Student: The target is the HRDC domain-containing protein from Teredinibacter turnerae, possibly just one domain of it, and the design is a 64-residue minibinder.

Target sequence: MKYPFFTIPALNPVAAQSELNGFLSQKRICHVDREFVAAGEGSFWSFCIGWLDGQGPLLTNPTSSNKRVDYKEVLNEEDFAFYTQLREWRKSIAQRDGTRPYNVFTNEQLAAIVQQKINNRSALRSIEGIGHTRVEKYGEAVLVECKRILQAGSDEANAN

Starting design: PPDSYYSAEELISIGFFIDYFRKKGGKDYDLAYRIAKSYYKSGIISKEEYEDAKREIDEIRAAQ

Modelled complex:
């Protein structure tokens, strides 16, 4: 496994973004660390990206079924099922609002909501990248959806 | 085939940038607005996201 670093200048990101997208499309990414480095006008994003340079069994599998690889390994089965339901919810919200899914919440943020068992607005705000505006726009809706998913499991146990 | 890992667009989230200023107490608000504008001009964020980002920077500045 290799861990190259990439930097993307904050004020002129396009060229470095293109290079990073080229790398992401050519490699099997299994780990991403990111940090914003403040340096005035020289501020930049720093990424440490773990990728597999050897033969892994993950994607070289000649199956025609589509992959669903990295988050399944990060989340246990219960959490992955919850995460998948939140992804479906996010897709419907994004379609309703005419926006991209990551403008609602990123995949990483949805995974954090599940893993940290977020159940209130204050806790939701503690997740990296989720600010006041995002919580005002989507916070109540995602918390209601989380409760609905959990309640569906409870209702099933209580069915007559 | 780049199906599902990350795009640079997802990794360069305006939300993570805003969170830096909120958590670290960043004081260069002119830079923060310029970065948000750069993201919008680069197509990383939409017009609505750009306006929301400016509003969030305004709120952070007012709370300092």
């Amino acid at each position: 496994m290799k861990y190259p670093f990439f930097t993307i200048p904050a004020l002129n990101p396009v060229a470095a973004q293109s290079e990073l997208n080229g790398f992401l499309s050519q490699k099997r990414i299994c780990h991403v660390d990111r940090e914003f480095v403040a340096a005035g006008e020289g501020s930049f994003w720093s990424f440490c990206i773990g990728w597999l340079d050897g033969q892994g069994p993950l994607l070289t599998n000649p199956t025609s079924s589509n992959k669903r690889v990295d988050y399944k390994e990060v989340l246990n089965e219960e959490d992955f099922a919850f995460y998948t339901q939140l992804r479906e919810w996010r897709k419907s919200i994004a379609q309703r609002d005419g926006t991209r899914p990551y403008n609602v919440f990123t995949n990483e943020q949805l995974a954090a909501i599940v893993q940290q068992k977020i159940n209130n607005r204050s806790a939701l705000r503690s997740i990296e990248g989720i600010g006041h505006t995002r919580v005002e726009k989507y916070g109540e809706a995602v918390l209601v959806e989380c409760k609905r998913i959990l309640q569906a499991g409870s209702d099933e146990a209580n069915a007559n | 085939p780049p199906d599902s890992y990350y795009s640079a667009e997802e990794l360069i989230s305006i939300g993570f940038f805003i969170d830096y200023f909120r958590k670290k107490g960043g004081k260069d608000y002119d830079l923060a607005y310029r970065i948000a504008k750069s993201y919008y001009k680069s197509g990383i964020i939409s017009k609505e996201e750009y306006e929301d980002a400016k509003r969030e920077i305004d709120e952070i500045r007012a709370a300092q």

How does this design sit on the target?

Tutor: It has no reliably predicted placement. All the structures and binding effects we discuss are computed, and it would take experiments to confirm them. I'll say when residues are the target's; the others are the binder's.

Student: What does Gly26Leu + Ile44Gln do?

Tutor: This mutant ranks far higher and becomes the working design. The binder now has a defined pose, with loop residue Leu26 against target Phe36 and Ala38, and Gln44, in another loop, hydrogen-bonding through its backbone to target Asn103. Leucine offers nonpolar surface that glycine lacks, which may help, but the effects of the two changes can't be separated.

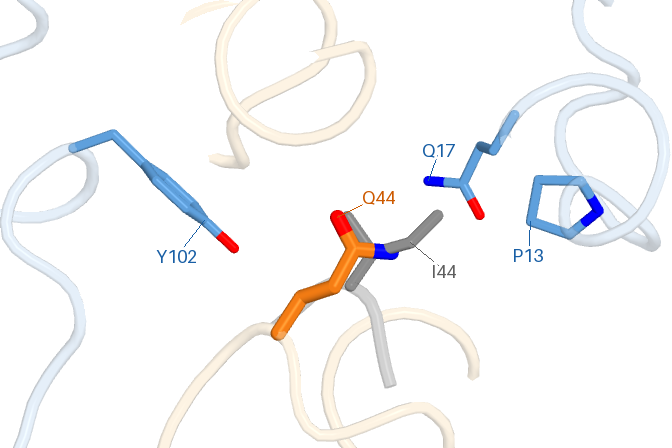
Ile44Gln is shown with the old side chain gray, the new one orange, and target Pro13, Gln17 and Tyr102 blue. Dashes in these pictures mark polar contacts in a single prediction; the text goes by what most predictions agree on, which may be fewer bonds.

Student: How about Tyr20His + Gln44Ile?

Tutor: The modelled interface deteriorates sharply. Tyr20, in helix 2, lies against target Arg34, Glu35, Phe36, Trp45 and Glu128, hydrogen-bonding to the target's Glu128 and Arg34 backbone. His20 reaches only target Phe36, bonding to its backbone. Ile44 trades the bond to target Asn103 for contact with target Pro13 and Gln17, which suggests that the binder shifts.

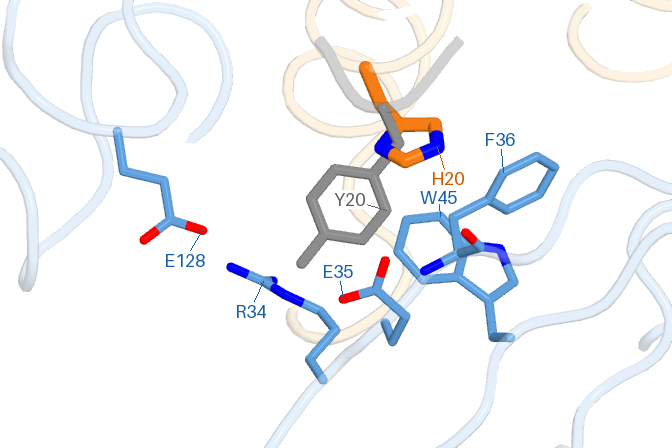
Tyr20His is shown with target Arg34, Glu35, Phe36, Trp45 and Glu128.

Student: What happens with Ile14Leu + Gln44His?

Tutor: It ranks far lower. Ile14, in helix 2, only grazes target Asn103 and Arg134, and Leu14 has no lasting contact. His44 bonds to target Gln17 instead of Asn103, while Tyr20 loses its bonds to target Arg34 and Glu128. Replacing Gln44 again accompanies an apparent shift, so that residue may help set the pose.

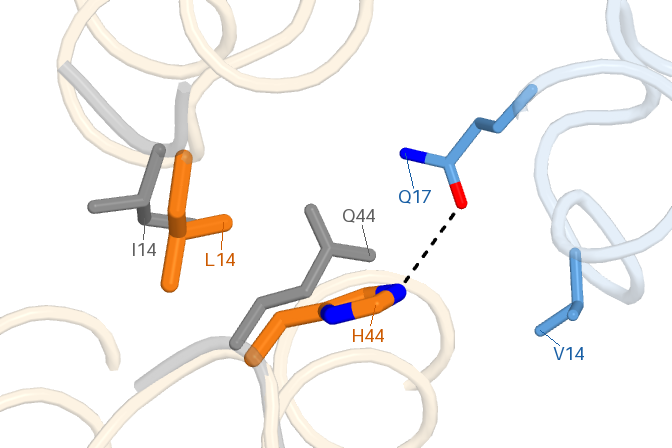
Gln44His + Ile14Leu is shown with target Val14 and Gln17, the old binder overlaid on the new pose.

Student: And Tyr5Gln + Asp19Leu?

Tutor: That pair is predicted to be strongly deleterious, leaving no dependable pose. Beforehand, Tyr5 merely brushes target Asn107, whereas Asp19, in helix 2, hydrogen-bonds to the backbone of target Gly129. A leucine side chain cannot make that bond, which is one plausible cause.

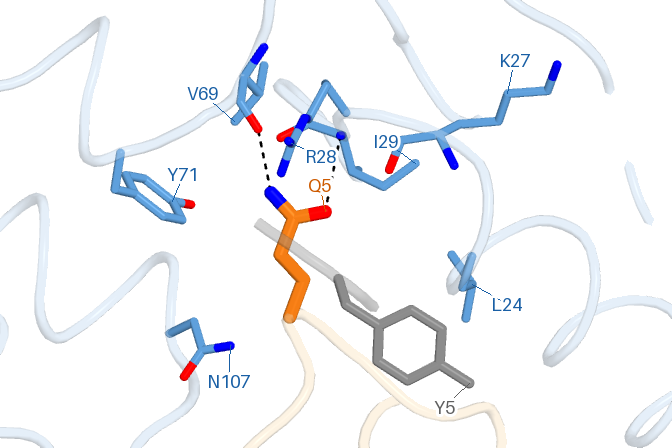
Tyr5Gln is shown with target residues including Leu24, Ile29, Tyr71 and Asn107.

Student: How does Ser4Leu + Leu11Gly fare?

Tutor: It ranks far lower. Leu11, in helix 1, nestles against target Val32 and Phe47, and its backbone bonds to target Arg34. Glycine keeps only faint contacts, probably leaving that hydrophobic patch uncovered and loosening the helix. Position 4 goes from no steady contact to skimming target Val69 and Asp70.

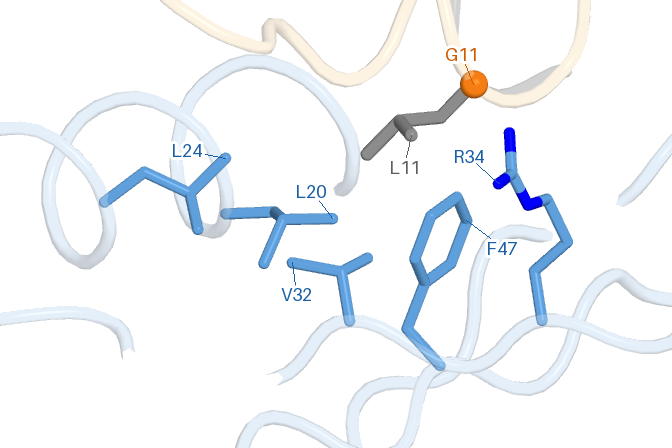
Leu11Gly is shown with target Leu20, Leu24, Val32, Arg34 and Phe47.

Student: What about Glu9Gly?

Tutor: This change alone is computed to be highly unfavorable. Glu9, in helix 1, hydrogen-bonds to target Asn21 and rests on target Tyr102, while glycine hardly reaches either. Both the missing side chain and the added backbone flexibility could contribute.

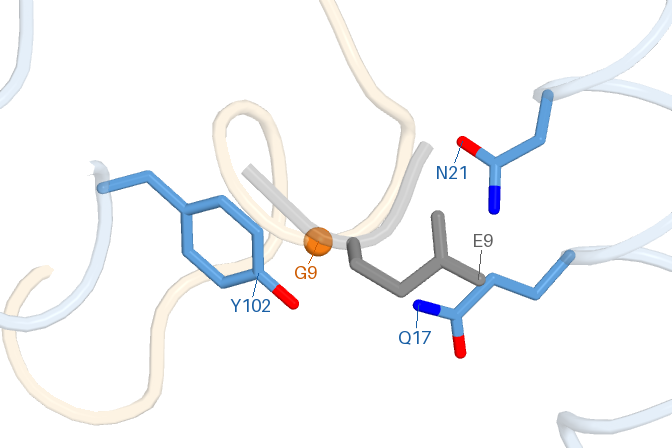
Glu9Gly is shown with target Gln17, Asn21 and Tyr102.

Student: What comes of Ile14Met + Ile35Leu?

Tutor: The mutant ranks far lower, and its placement becomes uncertain. Ile14 is marginal to the interface, but Ile35, in helix 3, fits against target Ala10, Leu11 and Phe36. Both replacements remain hydrophobic, so shape may matter, though there are no reliable new contacts to explain the result.

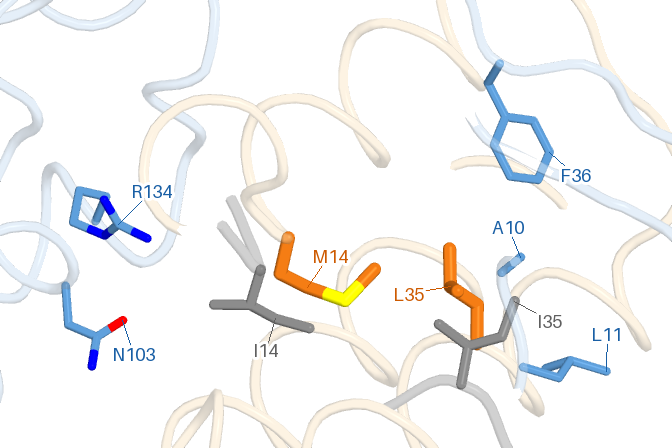
Ile35Leu + Ile14Met is shown with target Ala10, Leu11, Phe36, Asn103 and Arg134.

Student: And Ser4Tyr + Asp19Glu?

Tutor: The modelled interface deteriorates greatly. Glu19 touches target Gly129 and Gly131 but lacks aspartate's bond to the target's Gly129 backbone, and neighboring Tyr20 lets go of target Glu128. Tyr4 adds only glancing contact with target Arg68 and Asn107. Position 19 may need aspartate's shorter reach, although Tyr4 could share the blame.

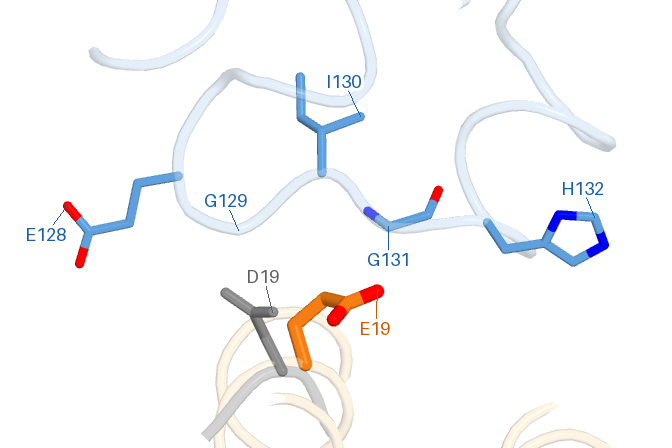
Asp19Glu is shown with the target stretch from Glu128 to His132.

Student: What does Asp3Leu + Arg22Trp do?

Tutor: It is predicted to be strongly deleterious. Asp3 lightly touches target Tyr71, Arg87 and Asn107, and Leu3 grazes only target Arg87. Trp22 removes a like-charge pairing with target Arg125, which sounds helpful, so the local contacts explain little. Elsewhere, salt bridges disappear between Lys24 and target Glu35 and between Glu48 and target Lys137.

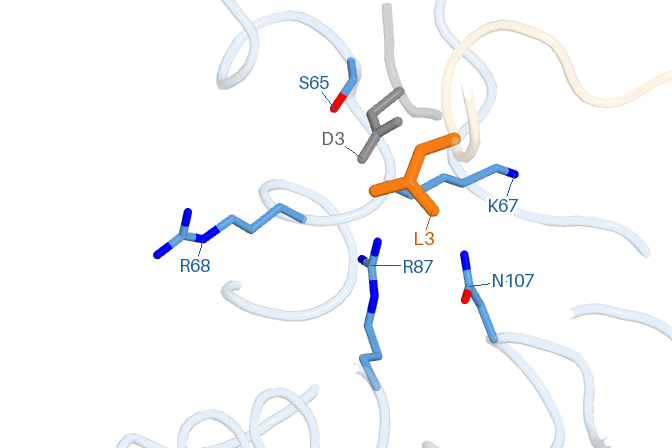
Asp3Leu is shown with target Lys67, Arg68, Arg87 and Asn107, the old binder overlaid on the new pose.

Student: How about Glu10Ala + Ser13Asp?

Tutor: It ranks far lower and has no trustworthy pose. Glu10, in helix 1, lies along target Tyr102, Thr106 and Asn107, bonding to the last one's backbone. Alanine's side chain has neither the reach nor the polarity for that. Asp13 may also hurt by adding charge where serine skims target Tyr102 and Thr106.

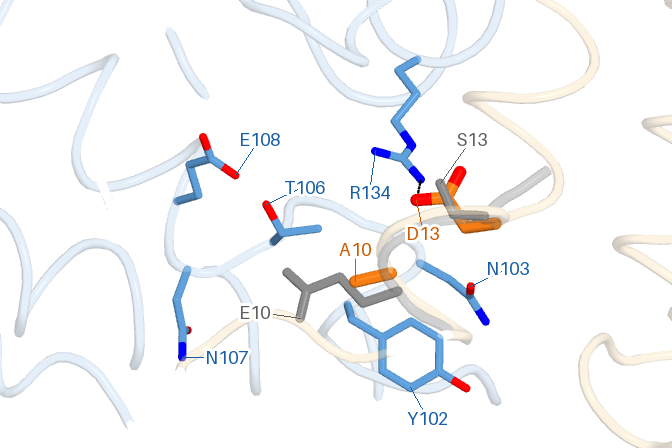
Glu10Ala + Ser13Asp is shown with target residues including Tyr102, Thr106, Asn107 and Glu108.

Student: What happens with Ser7Gln + Glu49Val?

Tutor: The pair is computed to be unfavorable. Either residue at position 7 just brushes target Asn21 and Leu24. Glu49, in helix 4, hydrogen-bonds to target Thr99 and leans on target Asn103, whereas valine makes no stable contact, so that change seems the likelier cause.

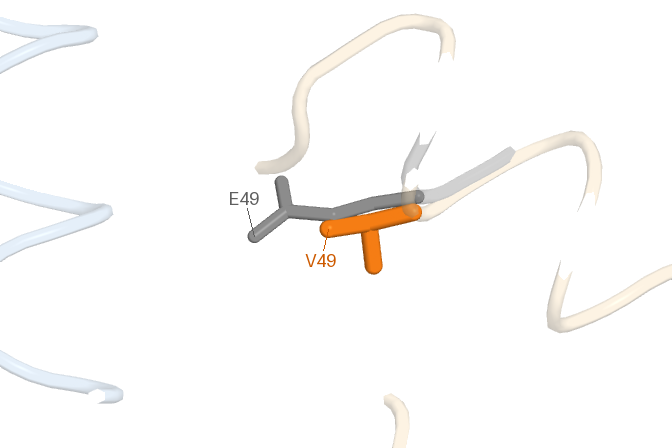
Glu49Val is shown with the old binder overlaid on the new pose and no target residue near enough to draw.

Student: And Phe16Tyr?

Tutor: The modelled interface improves, and this mutant becomes the working design. The ring, in helix 2, keeps its contacts with target Arg34, Trp45, Glu128 and Gly129, and now also touches and hydrogen-bonds to target Thr106. The added hydroxyl seems to find a polar partner without disturbing the aromatic fit. Asp3 also gains a backbone bond to target Arg87.

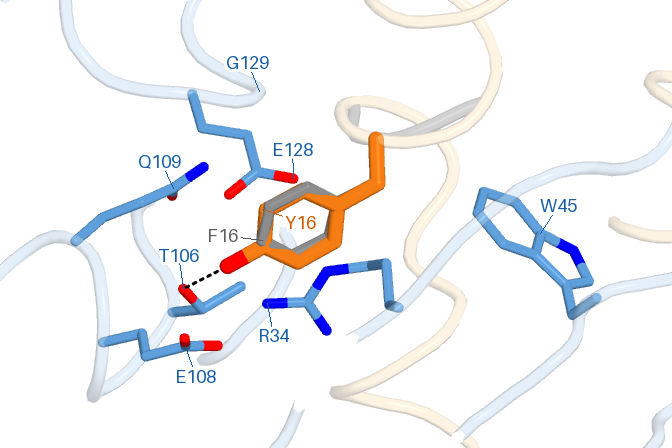
Phe16Tyr is shown with target residues including Arg34, Trp45, Thr106 and Glu128.

Student: How does Glu9Gln + Arg22Glu fare?

Tutor: It ranks far lower. Gln9 preserves the contacts with target Asn21 and Tyr102, while Glu22 gives up the closeness to target Arg125 and grazes target His132. Those contacts don't explain the drop, though elsewhere Asp3 loses its bond to target Arg87 and Tyr20 leaves target Arg34.

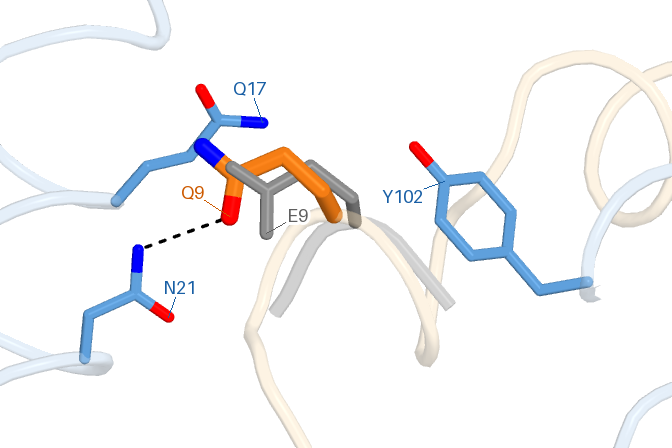
Glu9Gln is shown with target Gln17, Asn21 and Tyr102.

Student: What about Leu11Phe?

Tutor: It is predicted to be deleterious. Phenylalanine retains leucine's contacts and adds target Leu24, but Tyr20 loses packing against target Arg34, Lys24 its salt bridge to target Glu35, and Leu26 its contact with target Phe36. The bigger ring may fit locally at the expense of the wider interface.

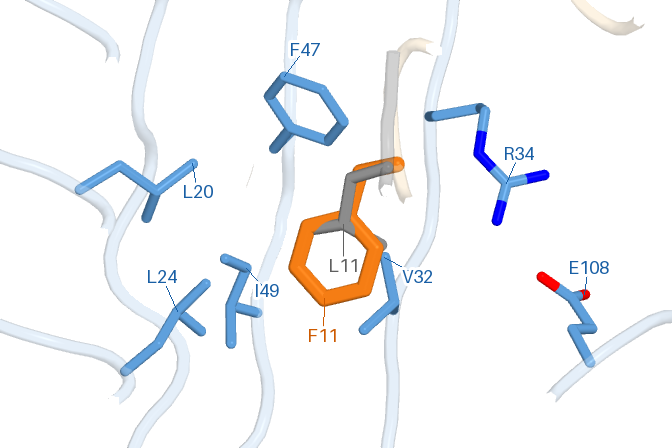
Leu11Phe is shown with target residues including Leu24, Val32, Arg34 and Phe47.

Student: What comes of Tyr20His + Lys24Gln?

Tutor: This mutant ranks higher, and both changes enter the working design. His20 lacks tyrosine's bond to the target's Arg34 backbone, but still lies against target Arg34, Glu35, Phe36 and Trp45 and bonds to target Glu128. One turn along helix 2, Gln24 replaces the salt bridge to target Glu35 with a hydrogen bond to the target's Phe36 backbone. Neither change is isolated, but the contrast with Tyr20His + Gln44Ile suggests that histidine's fit depends on the rest of the binder.

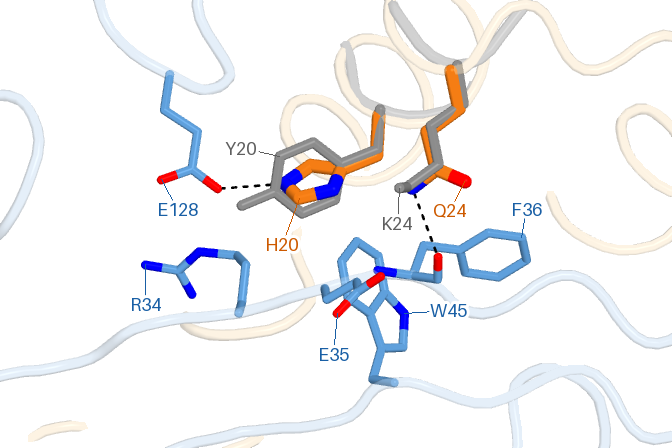
Tyr20His + Lys24Gln is shown with target Arg34, Glu35, Phe36, Trp45 and Glu128.

Student: And Tyr6Thr + Arg22His?

Tutor: The modelled interface deteriorates. Tyr6, in the N-terminal loop, spans target Leu24, Ile29, Val32, Asp70 and Tyr71, hydrogen-bonding to the last. The smaller threonine scarcely reaches target Leu24, a likely cost. His22 sits loosely by target Arg125, where arginine brings a like charge, and Asp3 loses a salt bridge to target Arg87.

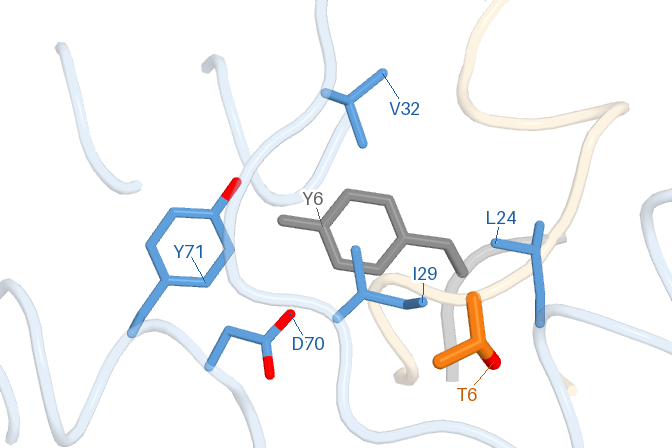
Tyr6Thr is shown with target Leu24, Ile29, Val32, Asp70 and Tyr71.

Student: What does Asp3Phe do?

Tutor: It is predicted to be neutral, and the working design keeps Asp3. Phenylalanine exchanges the salt bridge with target Arg87 for packing against target Glu108, and Tyr6 loses its bond to target Tyr71. The gains and losses may roughly cancel.

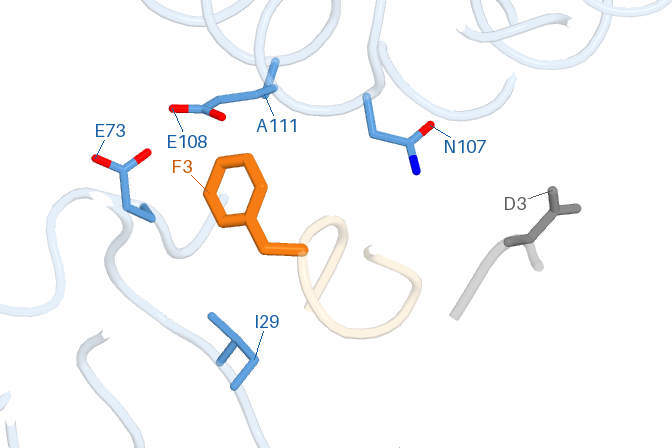
Asp3Phe is shown with target Ile29, Asn107 and Glu108, the old binder overlaid on the new pose.

Student: Which design is best overall?

Tutor: The one carrying Phe16Tyr + Tyr20His + Lys24Gln + Gly26Leu + Ile44Gln. It ranks far higher than the start and has a confidently predicted interface.

Final design: PPDSYYSAEELISIGYFIDHFRKQGLKDYDLAYRIAKSYYKSGQISKEEYEDAKREIDEIRAAQ

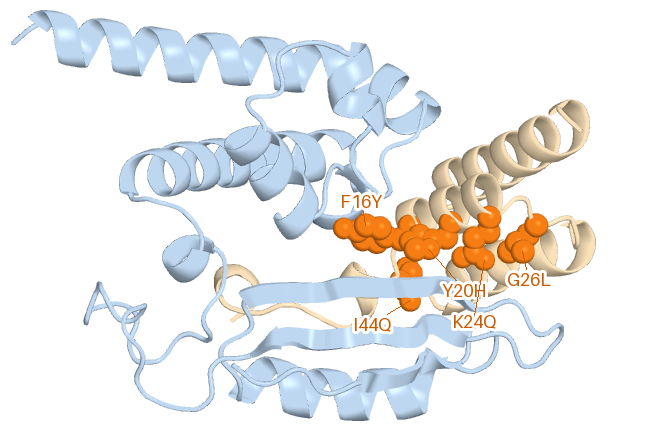
The whole final complex is shown with the target pale blue, the binder pale orange, and side chains that differ from the start as orange spheres.

Student: So what does this target want from a binder?

Tutor: The predictions favor well-sized side chains over its nonpolar patches. Around target Leu24, Val32 and Phe47, that means a large aromatic at position 6 and leucine at 11, where both glycine and phenylalanine rank lower. Around target Phe36, they favor designs with Leu26 and Ile35. Beside target Arg34 and Trp45, they favor rings that also hydrogen-bond: Tyr16, and His20 in the company of Gln24.

The favored polar contacts join Glu9 to target Asn21, Glu10 to target Asn107, Asp19 to target Gly129, the Gln44 backbone to target Asn103, and Glu49 to target Thr99. The evidence is cleanest for Glu9, Leu11 and Tyr16, since the rest comes from paired changes.

The predictions argue against glycine in helix 1, against removing those polar groups, and against assuming that a similar side chain will fit. Position 3 tolerates phenylalanine, but every pair that replaces Arg22 ranks lower despite its apparent repulsion from target Arg125. Avoid judging a change by one local contact, because the modelled gain can come with losses across the interface.